Refining a minibinder against 50S ribosomal protein L22

The target was 50S ribosomal protein L22, with this sequence: MPILSRKAPKGMSKEERRTFIIEGLIDIGPKKARALIEKYSTPHLVFKAIKHTEIIFTKTGNPKGIKGPLEDLSGFGWKFVEKNQKILFGKKKKSPQKRINGKF

The starting binder was: GMTLAQLAKKTYKKILKRAKKVYKVAKKEGDKEQAKEARRGYRFIKRLLAEIAAAVGADDDDDDDDDDDDDDLEGEEDEEDDD

Modelled complex:
């Protein structure tokens, strides 16, 4: 099967269909996707939860944890948040001065 | 290697395709609530994809023809999903 033995949503329960959508995220399998849906109910709210989770850094700038909606979920650390936030939201850090034509 | 923007585009398209499949099945079953739910998730990610497409360059011509039902997904723009 091309996607986690799941074929199409036609045989799935309502919760399984929500999970199926979330399985499109980076580094996520059915178990983690189900955990997100169990907490946030819908794919839209899961995406928002990831968007609003912040990575906590040490004084030297190294990641050490997360703060926000996902902080209490087992199995979701700063690596998951960093990768999916970069992928989902395309954080575009700009120099403090200006944004003329993006970064080269 | 794939750039971050290219990976993001692929990931968004993967999620969009999955959401579209759920939407179609839910509509066919008459489950209006799940169809609306899937549509909301689809539109959320599609908005983000438009931002990435602008960053990658708009001439990334890959998949424009398997969206015969996309009009239903984009016809009504819900304005309450921003927060």
């Amino acid at each position: 099967m091309p996607i986690l033995s799941r074929k199409a949503p036609k045989g799935m329960s309502k919760e399984e269909r929500r999970t199926f959508i979330i399985e499109g995220l980076i580094d996520i399998g059915p178990k983690k996707a189900r955990a997100l849906i169990e907490k946030y109910s819908t794919p839209h709210l899961v995406f928002k939860a990831i968007k609003h989770t912040e990575i906590i850094f040490t004084k030297t700038g190294n990641p050490k944890g997360i703060k926000g909606p996902l902080e209490d979920l087992s199995g979701f650390g700063w690596k998951f948040v960093e990768k999916n936030q970069k992928i989902l939201f395309g954080k575009k850090k700009k120099s403090p001065q200006k944004r003329i034509n993006g970064k080269f | 290697g794939m750039t971050l923007a290219q990976l993001a585009k692929k990931t968004y398209k993967k999620i969009l395709k999955r959401a579209k499949k759920v939407y179609k099945v839910a509509k066919k079953e008459g489950d209006k609530e799940q169809a609306k739910e899937a549509r909301r998730g689809y539109r959320f990610i599609k908005r983000l994809l438009a931002e990435i497409a602008a960053a990658v360059g708009a001439d990334d011509d890959d998949d424009d023809d398997d969206d015969d039902d996309d009009d239903d997904l984009e016809g009504e723009e819900d304005e309450e999903d921003d927060d």

Every structure and every change in binding described here was predicted by computer, not measured.

The first mutant carried L7I, in the binder's first helix, where Leu7 packed against the target's Ile87. It ranked about level with the start, which remained the working design. Ile7 met the same residue, so either branching pattern seemed to suit this hydrophobic contact.

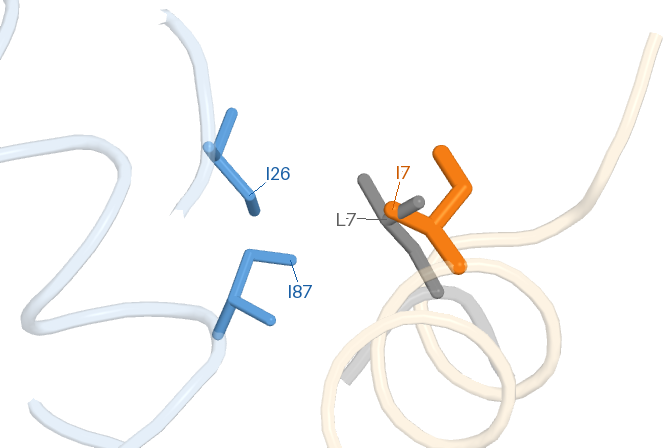
L7I beside target Ile26 and Ile87, with the old side chain gray, the new one orange and target residues blue. Only one of the repeated predictions is pictured each time, with dashes for its possible hydrogen bonds; the description keeps to bonds found in a majority of the models.

Next came R18L, A19L and D83E. The binder's Arg18 had hydrogen-bonded to the backbone of target Phe20, packed against Phe20, Ile21 and Glu23, and formed a salt bridge with Glu23. Ala19 touched target Ile21, and the tail's Asp83 grazed target Lys48 and His52. This mutant ranked far lower, with no reliable binding arrangement predicted. Leucine cannot make arginine's side-chain hydrogen bonds, and extra bulk at 19 may have crowded Ile21.

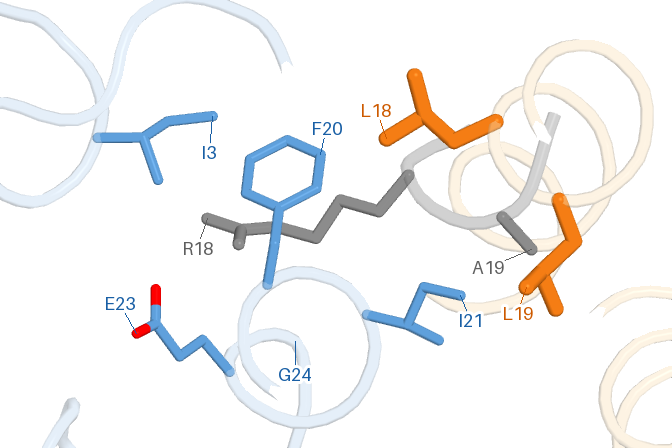
R18L and A19L, overlaid on the earlier pose, near target Phe20, Ile21 and Glu23.

Another mutant combined K14F, E33W and F44S. The binder's Lys14 rested on target Gly24, Glu33 had no regular partner, and Phe44, in the second helix, lay against target His44, Phe47, Lys48 and Phe89. The ranking fell far lower, and the model could not place the binder with confidence. Trading that well-packed ring for a small polar serine was a plausible cause, though the swaps were not separated.

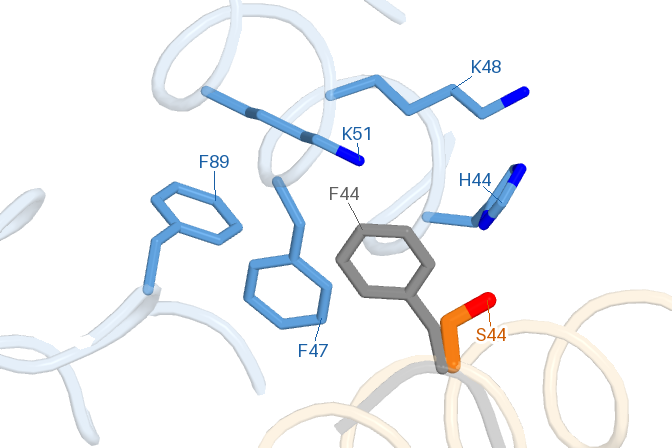
F44S, overlaid on the earlier pose, near target His44, Phe47, Lys48 and Phe89.

Y12R, F44W and I45V changed the same ring and two other residues. Tyr12 had packed on target Leu88 and hydrogen-bonded to the backbone of Ile87 and Leu88, while Ile45 touched target Phe47. The result ranked far lower. Arg12 only brushed Ile87, Val45 left Phe47 and just reached Ile21, and Trp44 kept His44 and Phe47 but lost Lys48 and Phe89. Binder Glu37 gained a salt bridge to target Lys14, which apparently could not make up for the thinner packing.

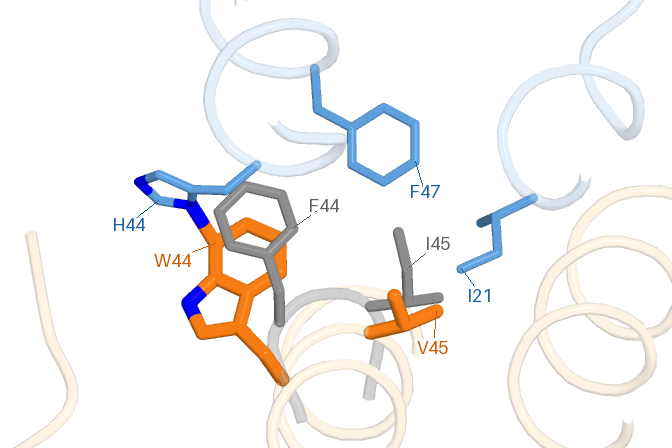
F44W and I45V near target Ile21, His44 and Phe47, with the old binder overlaid on the new pose.

R18F, E29N and F44L replaced the binder's Arg18 and Phe44, along with Glu29, which formed a salt bridge with target Arg17. This mutant also ranked far lower, and its placement was uncertain. Two charge pairs and an aromatic ring had gone at once, and any of these losses could have mattered.

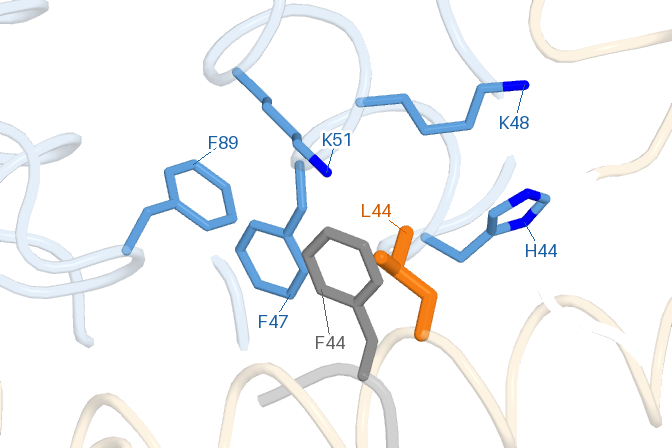
F44L among target His44, Phe47, Lys48 and Phe89.

R18F appeared again with A8G and R40N. Binder Ala8 had touched target Ile87, and Arg40 lay against target His44. Once more the ranking was far lower, with no dependable complex. Every mutant with a nonpolar residue at 18 had fared badly, although here glycine might also have loosened the first helix.

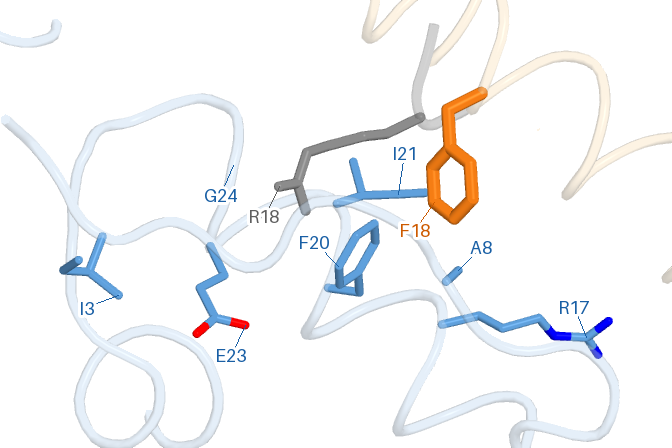
R18F near target Arg17, Phe20, Ile21, Glu23 and Gly24.

G41A, F44Y and L48H all lay in the second helix. Gly41 barely reached target His44 and Phe47, Phe44 sat against those residues plus Lys48 and Phe89, and Leu48 touched Phe89. This mutant ranked higher and became the working design. Tyr44 kept the ring's partners, His48 held Phe89 and added a hydrogen bond to target Lys51, and Ala41 made only light contact. Binder Ile15 and Ile52 gained contact with target Leu88, while Tyr12 lost its steady hold. Alanine may have steadied the helix, or the new polar groups may have helped.

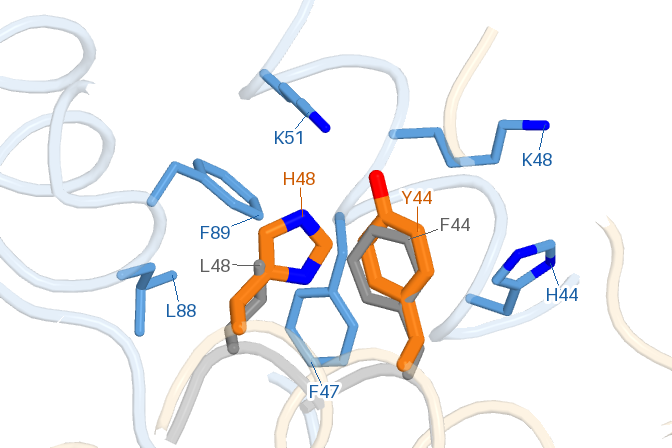
F44Y and L48H near target His44, Phe47, Lys48, Lys51 and Phe89.

Y44F and H48L then reversed two of those swaps, in company with Y12N. Tyr44 had packed on the patch around target Phe47, His48 on Phe89 with its bond to Lys51, and Tyr12 on nothing consistently. The ranking hardly moved, so the working design stayed. Phe44 retained most of the patch, Leu48 touched Leu88 and Phe89, and Asn12 hydrogen-bonded to the backbone of target Ile87. This hinted that Ala41 had mattered, unless Asn12 was offsetting a loss.

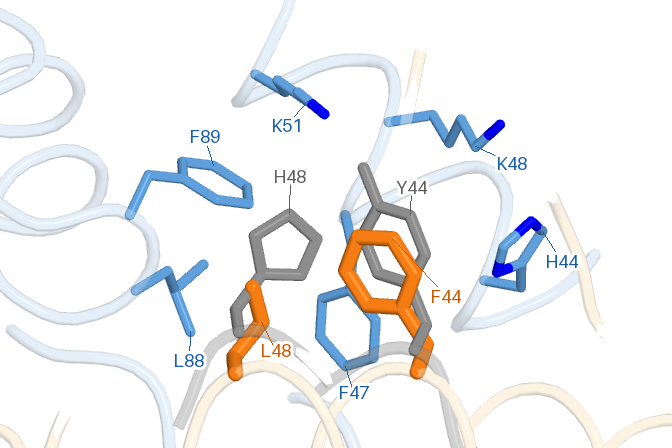
Y44F and H48L near target His44, Phe47, Leu88 and Phe89.

R18K, E37Q and D83E each touched a salt bridge. Binder Arg18 paired with target Glu23, binder Glu37 with target Arg18, and binder Asp83 with target Lys48. Glu37 also packed on target Thr42. The mutant ranked far lower and yielded no trustworthy pose. Only E37Q removed a charge, making it a natural suspect.

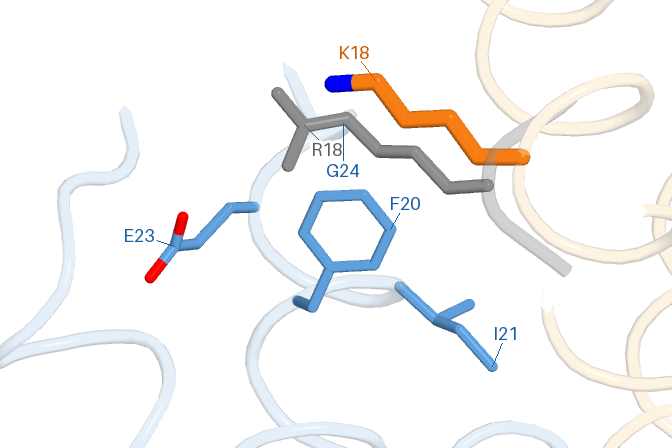
R18K, overlaid on the earlier pose, near target Phe20, Ile21, Glu23 and Gly24.

Y12F removed the hydroxyl from a binder residue that now lacked a steady partner. It ranked much the same and was not kept. Phe12 packed on target Leu88, but that contact evidently added little.

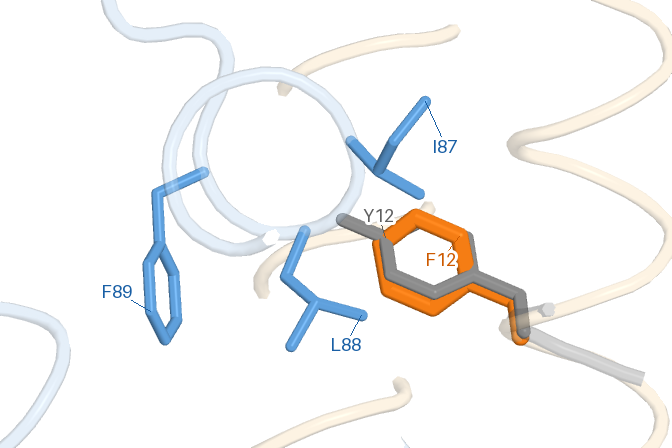
Y12F beside target Ile87, Leu88 and Phe89.

V25F, A41N and Y44L came together. Binder Val25 had rested on target Pro9 and Lys10, Ala41 skimmed Pro43, His44 and Phe47, and Tyr44 covered the Phe47 patch. The combination ranked far lower, leaving the binder's position unresolved. Leucine at 44 had now appeared twice in poor mutants, suggesting a preference for a ring, though larger residues at 25 and 41 could also have crowded the target.

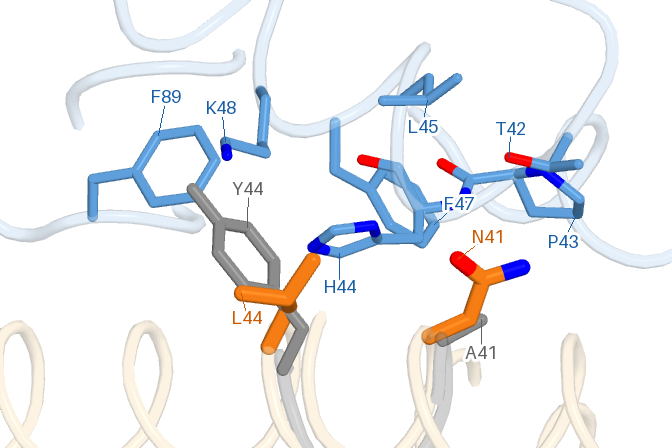
Y44L and A41N, overlaid on the earlier pose, near target Pro43, His44, Phe47 and Phe89.

R18K was then tried alone, replacing the arginine that bonded to target Phe20's backbone and paired with Glu23. It ranked about level, and arginine stayed. Lys18 lost the salt bridge but kept the backbone hydrogen bond and packed on Phe20, Ile21 and Gly24. The bridge therefore looked dispensable, which cast more suspicion on E37Q in the earlier combination.

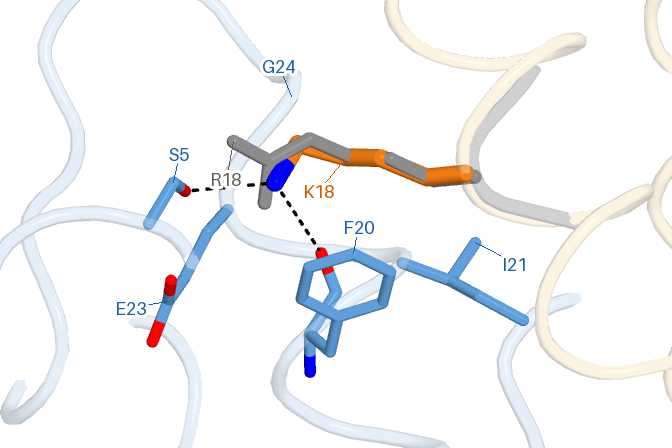
R18K near target Phe20, Ile21, Glu23 and Gly24.

K14L replaced the binder lysine lying on target Gly24. This mutant ranked neither higher nor lower and was set aside. Leu14 made the same contact, so lysine had probably been contributing through its hydrocarbon chain.

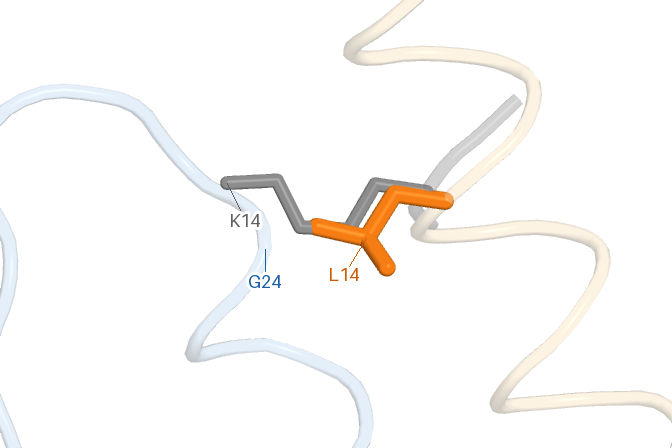
K14L beside target Gly24.

E37K reversed the charge of the binder glutamate that paired with target Arg18 and touched Thr42. On its own, it sent the ranking far lower, and no convincing complex emerged. The likely reason was that an attraction to the target's arginine had become a repulsion.

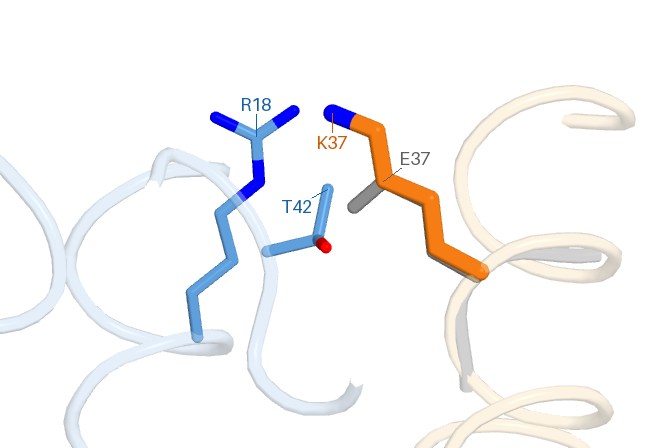
E37K, overlaid on the earlier pose, near target Arg18 and Thr42.

In K21R, the outgoing binder lysine had packed on target Pro9 and Phe20. The ranking was essentially unchanged, as was the working design. Arg21 touched only Pro9, suggesting that this position's contact with Phe20 counted for little.

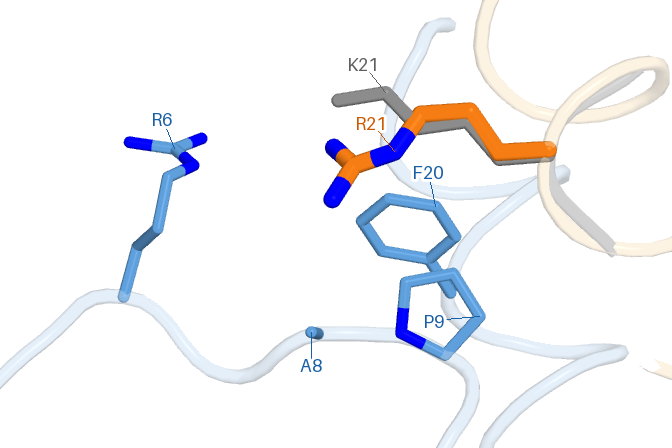
K21R near target Pro9 and Phe20.

H48A trimmed the binder histidine that touched target Phe89 and hydrogen-bonded to Lys51. It ranked about the same, and histidine was retained. Ala48 still reached Phe89 but lacked the hydrogen bond, so that bond was unlikely to explain the earlier gain.

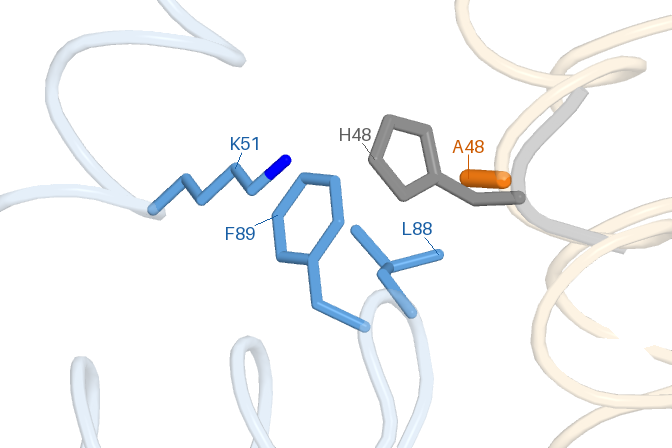
H48A near target Lys51, Leu88 and Phe89.

T11V, Y12M and K14R clustered in the first helix. Thr11 had packed on target Ile26 and Ile87, Tyr12 had no steady partner, and Lys14 lay on target Gly24. The mutant ranked higher, and all three swaps entered the working design. Val11 packed on Ile87, Met12 on Leu88, and Arg14 added hydrogen bonds to the backbone of Gly24 and Leu25, although His48 lost its bond to target Lys51. Valine plausibly suited the greasy surface, and arginine's branched tip can reach neighboring backbone carbonyls, but no swap could be credited alone.

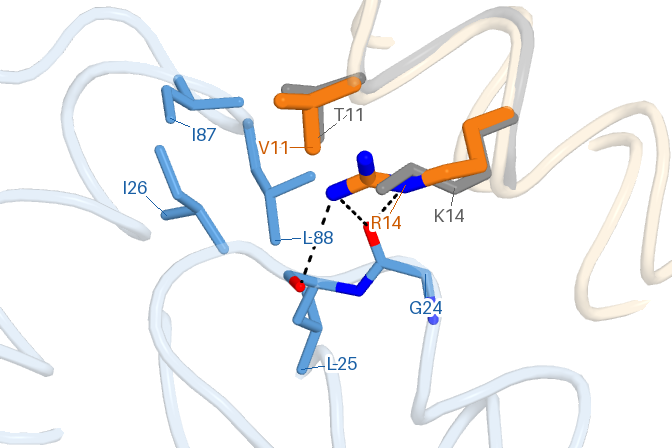
T11V and K14R near target Gly24, Leu25, Ile26 and Ile87.

I52L changed a second-helix residue that by then had no steady contact with the target. It ranked higher and was carried forward. Leu52 had no steady contact either, so the contacts did not explain the gain, though leucine generally suits helices better than isoleucine.

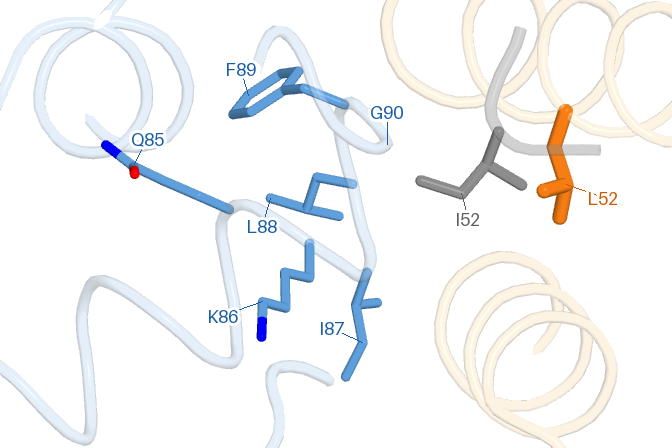
I52L with target residues Gln85 through Gly90.

That mutant was the best overall. Carrying T11V, Y12M, K14R, G41A, F44Y, L48H and I52L, it ranked far higher than the start and had a confidently predicted interface.

Its sequence was: GMTLAQLAKKVMKRILKRAKKVYKVAKKEGDKEQAKEARRAYRYIKRHLAELAAAVGADDDDDDDDDDDDDDLEGEEDEEDDD

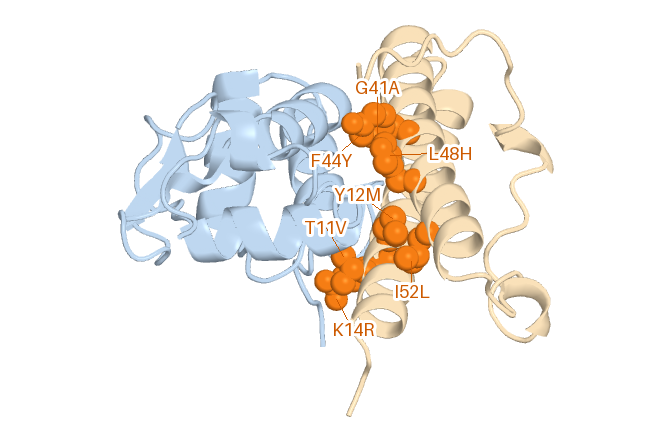
The whole final complex, with the target pale blue, the binder pale orange and the side chains that differ from the start as orange spheres.

The predictions favored two helices combining hydrophobic packing with well-placed polar contacts. On the first, they favored nonpolar residues at 7, 8, 11 and 12 against target Ile26, Ile87 and Leu88, and arginine or lysine at 18 to bond with the backbone of target Phe20. Arginine at 14 added further backbone bonds as part of a successful combination. Binder Ile15, Val22, Glu29 and Gln34 also lined the interface, but were never tested individually.

On the second helix, the clearest preference was for glutamate at 37, opposite target Arg18. The best designs also had alanine at 41, phenylalanine or tyrosine at 44 against target His44, Phe47 and Phe89, and isoleucine at 45, with leucine preferred to isoleucine at 52. Positions 12, 21 and 48 tolerated some variety. The predictions argued most directly against a positive charge at 37. With less certainty, because those swaps came in groups, they also disfavored neutralizing 37, making 18 nonpolar, and putting serine, leucine or tryptophan at 44.